# A nanobody against a bacterial YbaK-domain protein

A methionine, with its flexible, oily side chain, sits on a strand of the target, a bacterial YbaK/aminoacyl-tRNA synthetase-associated domain-containing protein. The binder is a nanobody with three binding loops, CDR1 to CDR3. All structures here are computed, so every effect on binding is a prediction rather than a measurement.

Target: MTDIHEQLRALLDKEGATYRVIEHEPEGRTELIAKIRGNRIEQSIKSIVVQVRVSKKENIYCLANVPGDCRVDLDGIKRHFDAKGVGMAPREKAEALTGCVIGEIPPFTFCDQLHLLVDPLVQENVEVVFNAGRLDRSIFMKLDDYIRIAKPQLVPIAQRG

Starting nanobody: EVQLQASGGGFVQPGGSLRLSCAASGYDVEDYANGWFRQAPGKEREFVSAIGNDDSSTTYYADSVKGRFTISRDNSKNTVYLQMNSLRAEDTATYYCAPNVVYYYGYDYYYSDYWGQGTQVTVSS

Backbone model:
Amino acid sequence: MTDIHEQLRALLDKEGATYRVIEHEPEGRTELIAKIRGNRIEQSIKSIVVQVRVSKKENIYCLANVPGDCRVDLDGIKRHFDAKGVGMAPREKAEALTGCVIGEIPPFTFCDQLHLLVDPLVQENVEVVFNAGRLDRSIFMKLDDYIRIAKPQLVPIAQRG
Amino acid sequence: EVQLQASGGGFVQPGGSLRLSCAASGYDVEDYANGWFRQAPGKEREFVSAIGNDDSSTTYYADSVKGRFTISRDNSKNTVYLQMNSLRAEDTATYYCAPNVVYYYGYDYYYSDYWGQGTQVTVSS
Repeated sequence: MTDIHEQLRALLDKEGATYRVIEHEPEGRTELIAKIRGNRIEQSIKSIVVQVRVSKKENIYCLANVPGDCRVDLDGIKRHFDAKGVGMAPREKAEALTGCVIGEIPPFTFCDQLHLLVDPLVQENVEVVFNAGRLDRSIFMKLDDYIRIAKPQLVPIAQRG
Repeated sequence: EVQLQASGGGFVQPGGSLRLSCAASGYDVEDYANGWFRQAPGKEREFVSAIGNDDSSTTYYADSVKGRFTISRDNSKNTVYLQMNSLRAEDTATYYCAPNVVYYYGYDYYYSDYWGQGTQVTVSS
């Protein structure tokens, strides 16, 4: 059994991150959880698993991470992979690749099959926050530690509005 | 060039049925997750249903339509369908189809790089 929250905390501790864990009532919706945590929604990182069709017989998967006030730009992801199409990862696949249910996925990958993409707009905040492998746990951490530890590919994949 | 043509709307009594069609050109519907959205006057556009681009063609539905609506795809006709049964007054809206749909249960994330003209569905006695 995989406990993503504990895996994440172990990683952050090992890498010397400055972070704090917030315990709260279960909530995975971006706007609602920002109110519960008391953060600006722009500090939130919203994580969405995207299926990328590279050929008729081949799909790859990425975790797309954008600020909480943004939507994921699927055309940006399509261009990044030079894909035939992009769209919804099946729920069962997304849960298998992340070890999480939808709404609790942190902006980290623990599986080589899941490409980690982050929009540069995430860097507008010195502190970021996200649900951390459980619907009732969130992590606030410094942006610089996040980028250093997660080592994401920075790709313009967000659109405001 | 991507183009989508939604059709099949009309006037129907409560409890009735309609089938909407979305004919696509400029791309293959099997390469994208495709979906249906609707917008009633004075309300925001809302997610209705989606069919994934995975081998199993996984389907997704908003809670308000589960059990009544069925999305499907015919790759040979490059067309996506929405079969709407047990229609209610609350289903009255303009229905739109779009490629590149992402929907997670309870967390509505959807993105469309193209919208055709919608088709009007009116449910009234």

Numbering runs sequentially along each chain, without an antibody scheme. Each design is compared with the reference, the best so far, which begins as the starting nanobody.

## CDR3 tyrosines and CDR2

What does Tyr103Met, in CDR3, do to the interaction with the target?

Prediction: It loosens the interaction. The tyrosine rests against the target's Met88, whereas the edited binder cannot be placed reliably. A flexible chain may be a poor substitute for a flat ring here.

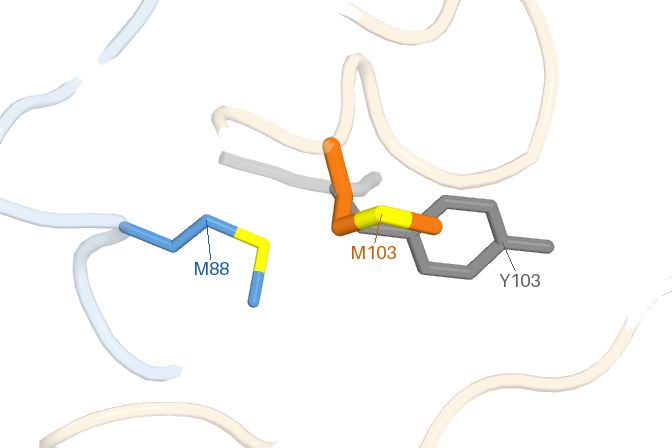
Tyr103Met beside the target's Met88, with the old side chain gray, the new one orange and target residues blue. In every panel, a dashed line is a polar contact in that particular model; a bond that most other predictions lack is treated as absent in the text.

Does Asn53Ala, in CDR2, weaken binding?

Prediction: Yes, it does. The asparagine hydrogen-bonds to the target's Gln51 and, through backbone, to its Arg53. With alanine the binding arrangement is uncertain, perhaps because a methyl group offers neither hydrogen bonding nor much surface.

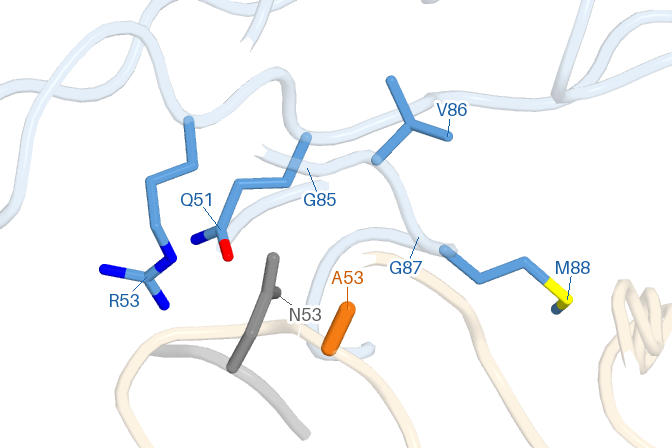
Asn53Ala with the target's Gln51 and Arg53.

What happens to binding when the nanobody carries Tyr107Val in CDR3?

Prediction: Binding probably deteriorates sharply. The tyrosine lies against the target's loop residues Gly28, Arg29, Ile102 and Gly103. No dependable complex emerges with valine, which is likely too short to cover that surface.

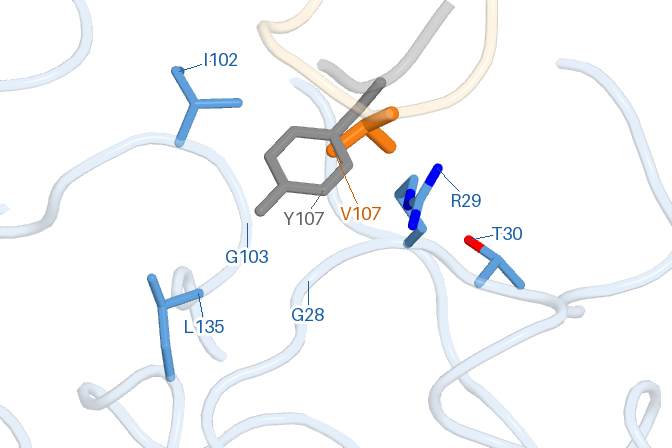
Tyr107Val with the target's Gly28, Arg29, Ile102 and Gly103.

How does Asn53Leu affect the interaction?

Prediction: It tightens the interaction. Leucine trades the asparagine's hydrogen bonds for close contact with the target's Gln51, Gly85 and Val86, while the binder's Tyr111 leaves the target's Arg71. Nonpolar bulk appears to suit these strands, and Leu53 enters the reference.

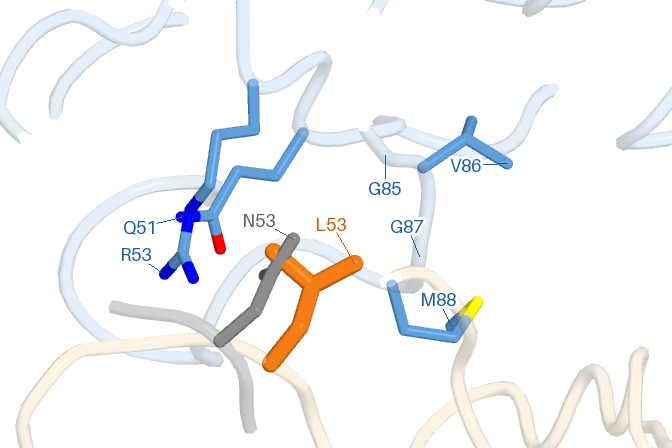
Asn53Leu with the target's Gln51, Gly85 and Val86.

Does Asp54Glu, next along CDR2, weaken binding?

Prediction: No, binding looks unaffected. Aspartate sits against the target's Pro90, while the longer glutamate only grazes its Gln51 and Arg53. The proline contact seems dispensable, and the reference keeps Asp54.

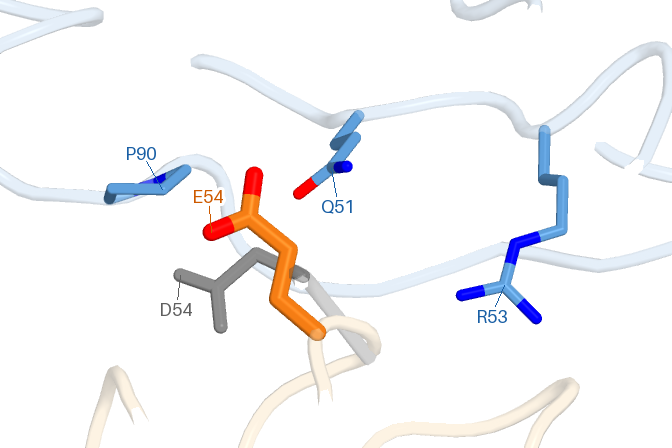
Asp54Glu with the target's Gln51, Arg53 and Pro90.

## CDR3 at the nonpolar patch and target loops

What happens to binding with Val102Trp?

Prediction: Binding probably worsens. Valine touches the target's Leu74 and Met88, and tryptophan its Ile48 and Met88. The binder's Tyr32 gains a hydrogen bond to the target's Lys78, but its Asn100 loses one to the target's Asp75. The large ring may push the loop out of place.

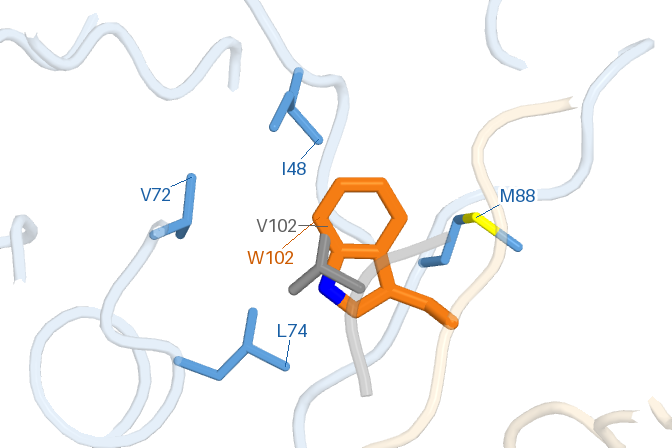
Val102Trp with the target's Ile48, Leu74 and Met88.

What does Tyr107Phe do to the interaction?

Prediction: Nothing notable; the interaction holds. Phenylalanine keeps the contacts with the target's Gly28 and Arg29 and adds Ile102, although the binder's Tyr104 leaves the target's Met88. The ring evidently matters more than its hydroxyl. Tyr107 stays in the reference.

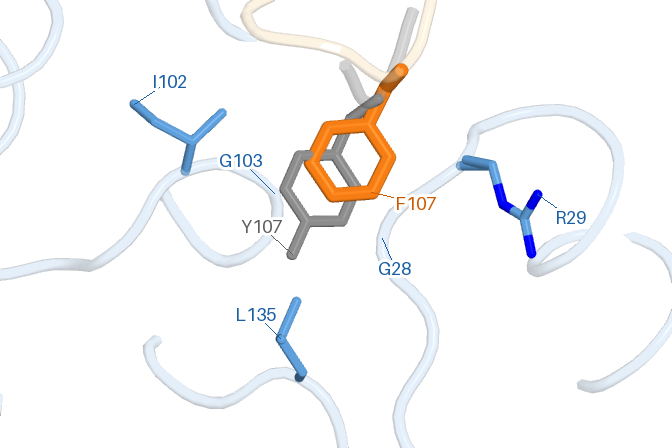
Tyr107Phe with the target's Gly28, Arg29 and Ile102.

Does Tyr107Gly weaken binding?

Prediction: Yes. Glycine gives up the target's Gly28 and Arg29 and finds no lasting partner, while the binder's Tyr103 replaces Tyr104 against the target's Met88. This again suggests that the position needs an aromatic ring.

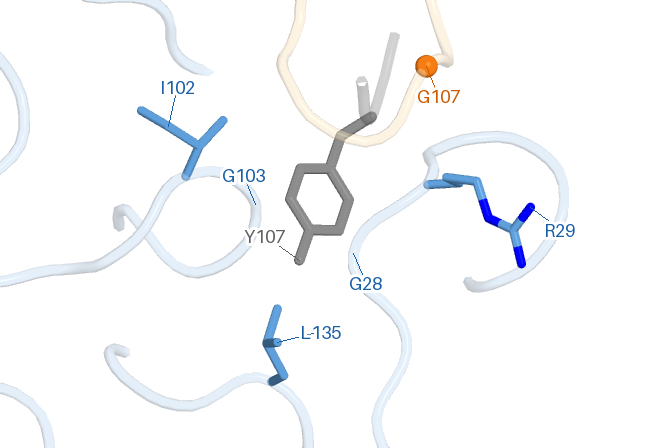
Tyr107Gly with the target's Gly28 and Arg29.

## CDR2 and CDR1 along the strands

What happens to binding when CDR2 carries Asp54Val?

Prediction: Binding probably stays level. Valine leaves the target's Pro90 and only brushes its Arg53, while the binder's Asp55 gains hydrogen bonds to the target's Gln51 and Asn59. Position 54 apparently needs no charge, and the reference is unchanged.

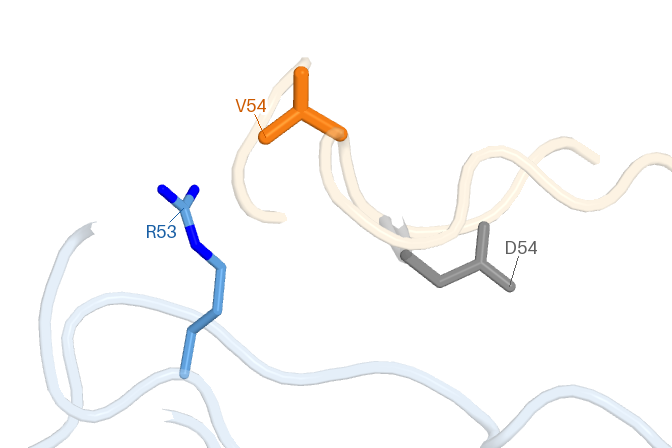
Asp54Val near the target's Arg53, with the old binder laid onto the new pose.

What does Ala33Asp, in CDR1, do to the interaction?

Prediction: It tightens it. Alanine merely skims the target's Val86, Gly87 and Met88. Aspartate settles against Gly87 and hydrogen-bonds to the Met88 backbone, which plausibly outweighs the contact lost between the binder's Asn100 and the target's Leu74. Asp33 joins Leu53 in the reference.

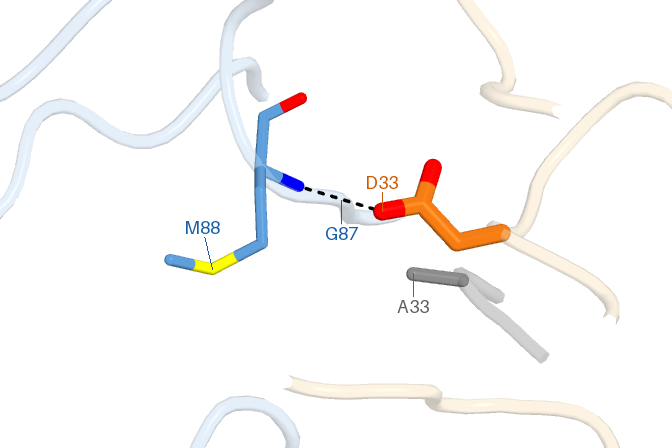
Ala33Asp with the target's Gly87 and Met88.

Does Leu53Glu weaken binding?

Prediction: Yes, severely. Leucine now nestles against the target's Gln51, Arg53, Val86 and Gly87, with a backbone hydrogen bond to that arginine. With glutamate there is no trustworthy placement. Despite the nearby positive charge, burying a carboxylate here may cost too much.

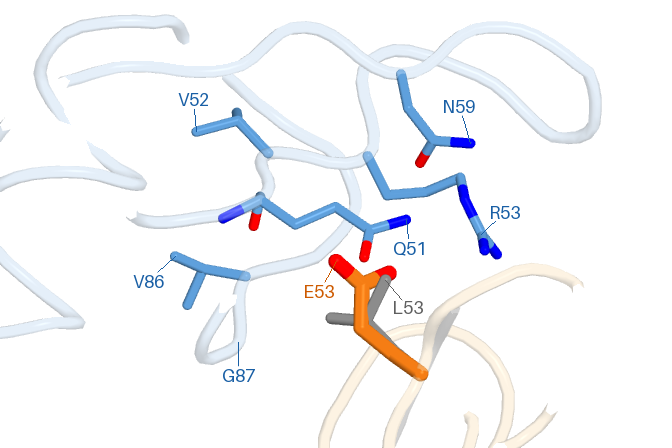
Leu53Glu near the target's Gln51, Arg53, Val86 and Gly87, with the variant laid onto the earlier design's pose.

## The charged helix and neighboring strands

What happens to binding when CDR1 carries Tyr32Arg?

Prediction: Binding probably improves. Tyrosine leans on the target's Lys78 and Val86. Arginine still touches Lys78 and forms a salt bridge with Asp75 on the same helix, an attraction that seems to outweigh repulsion from the lysine. The reference takes on Arg32.

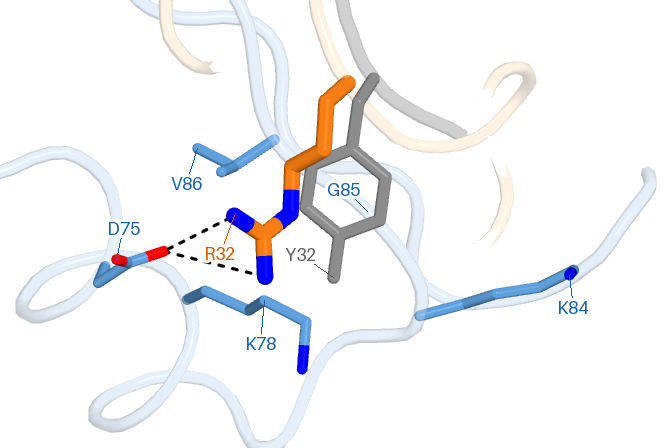
Tyr32Arg with the target's Asp75, Lys78 and Val86.

What does the reversion Leu53Asn do to the interaction?

Prediction: Nothing notable. Asparagine keeps the backbone hydrogen bond to the target's Arg53 and replaces leucine's packing with further hydrogen bonds to Arg53 and the Val86 backbone. These may compensate, so leucine's earlier advantage seems to depend on the surrounding residues. Leu53 remains in the reference.

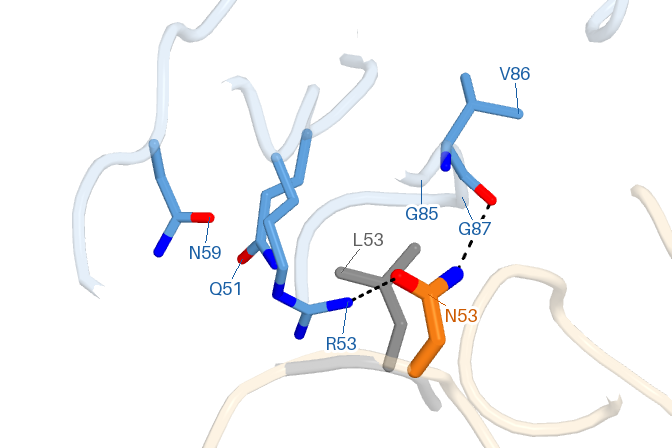
Leu53Asn with the target's Arg53 and Val86.

Does Leu53Ile weaken binding?

Prediction: No, it strengthens it. Isoleucine retains contact with the target's Gln51, Val86 and Gly87 and the backbone hydrogen bond to its Arg53, though it no longer packs against that arginine. The contacts do not explain the gain; branching nearer the backbone may fit better. Ile53 goes into the reference.

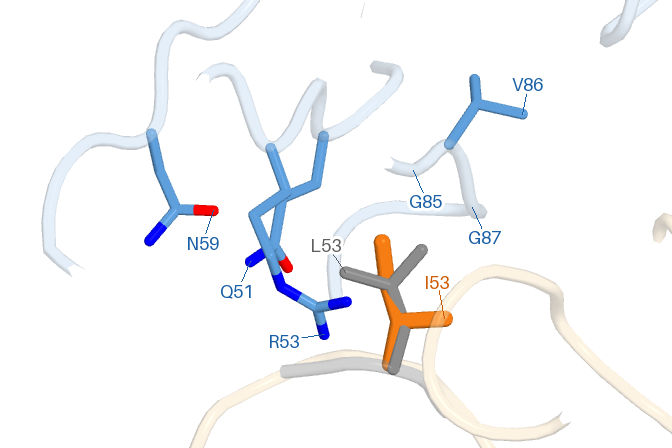
Leu53Ile with the target's Gln51, Arg53, Val86 and Gly87.

What happens to binding with Arg32Lys?

Prediction: Binding probably stays level. Lysine preserves the salt bridge with the target's Asp75 and avoids arginine's close approach to its Lys78, but the binder's Glu30 loses a salt bridge with the target's Lys84. Either positive side chain appears to serve, and Arg32 is kept.

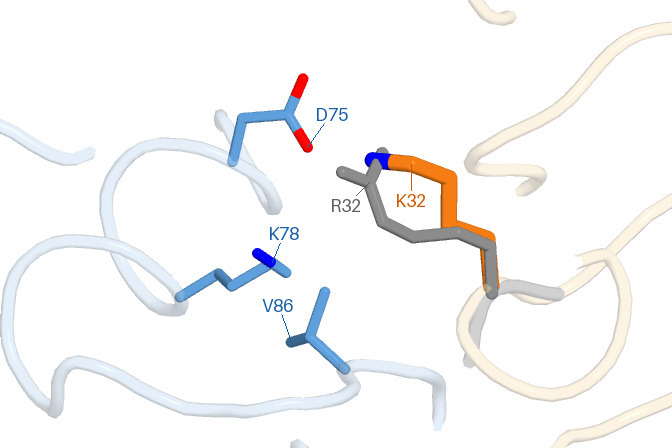
Arg32Lys with the target's Asp75 and Lys78.

What does the reversion Arg32Tyr do to the interaction?

Prediction: It loosens the interaction. Tyrosine returns to the target's Lys78 and Val86 and forfeits the salt bridge with Asp75. A new hydrogen bond from the binder's Tyr110 to the target's Lys46 apparently cannot make up for it.

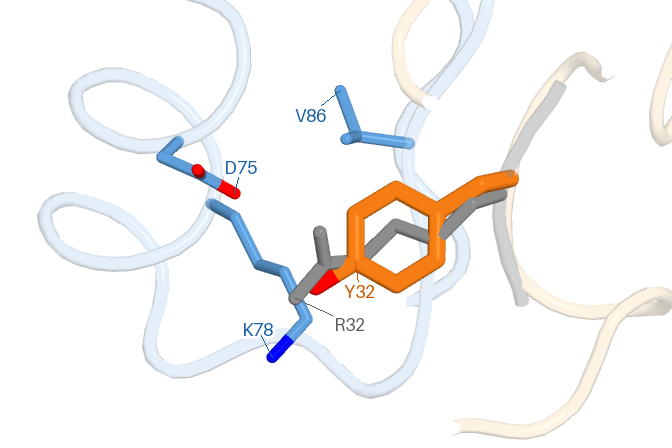
Arg32Tyr with the target's Asp75, Lys78 and Val86.

## What the target wants

The best design carries Tyr32Arg, Ala33Asp and Asn53Ile. It is predicted to bind far better than the starting nanobody, and its interface is modeled with confidence.

Final nanobody: EVQLQASGGGFVQPGGSLRLSCAASGYDVEDRDNGWFRQAPGKEREFVSAIGIDDSSTTYYADSVKGRFTISRDNSKNTVYLQMNSLRAEDTATYYCAPNVVYYYGYDYYYSDYWGQGTQVTVSS

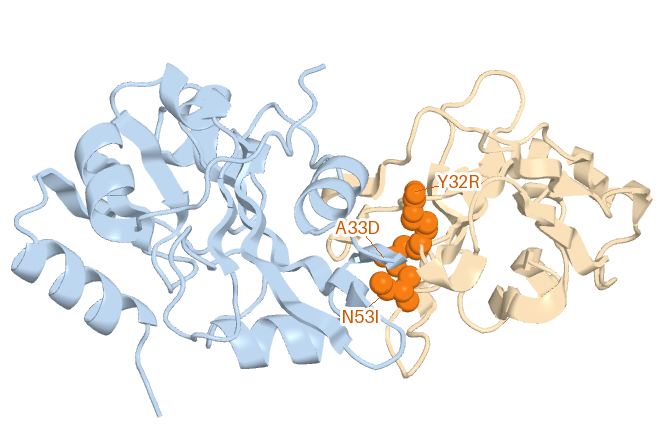
The whole final complex, with the target pale blue, the binder pale orange and side chains that differ from the start as orange spheres.

The predictions favor arginine or lysine at binder position 32, facing the target's Asp75, and aspartate at 33, hydrogen-bonded to the target's Met88 backbone. At binder position 53 they favor isoleucine against the strands, ahead of leucine or asparagine. The binder's Glu30 and Asp31, never edited, add modeled salt bridges with the target's Lys84 and, for Asp31, its Arg53.

In CDR3, the predictions favor a compact valine at 102 against the target's Leu74 and Met88, tyrosine over methionine at 103, and an aromatic ring at 107 against the target's Gly28 and Arg29. Binder position 54 looks tolerant. The choices to avoid, by these predictions, are tyrosine at 32, alanine or especially glutamate at 53, tryptophan at 102, and valine or glycine at 107.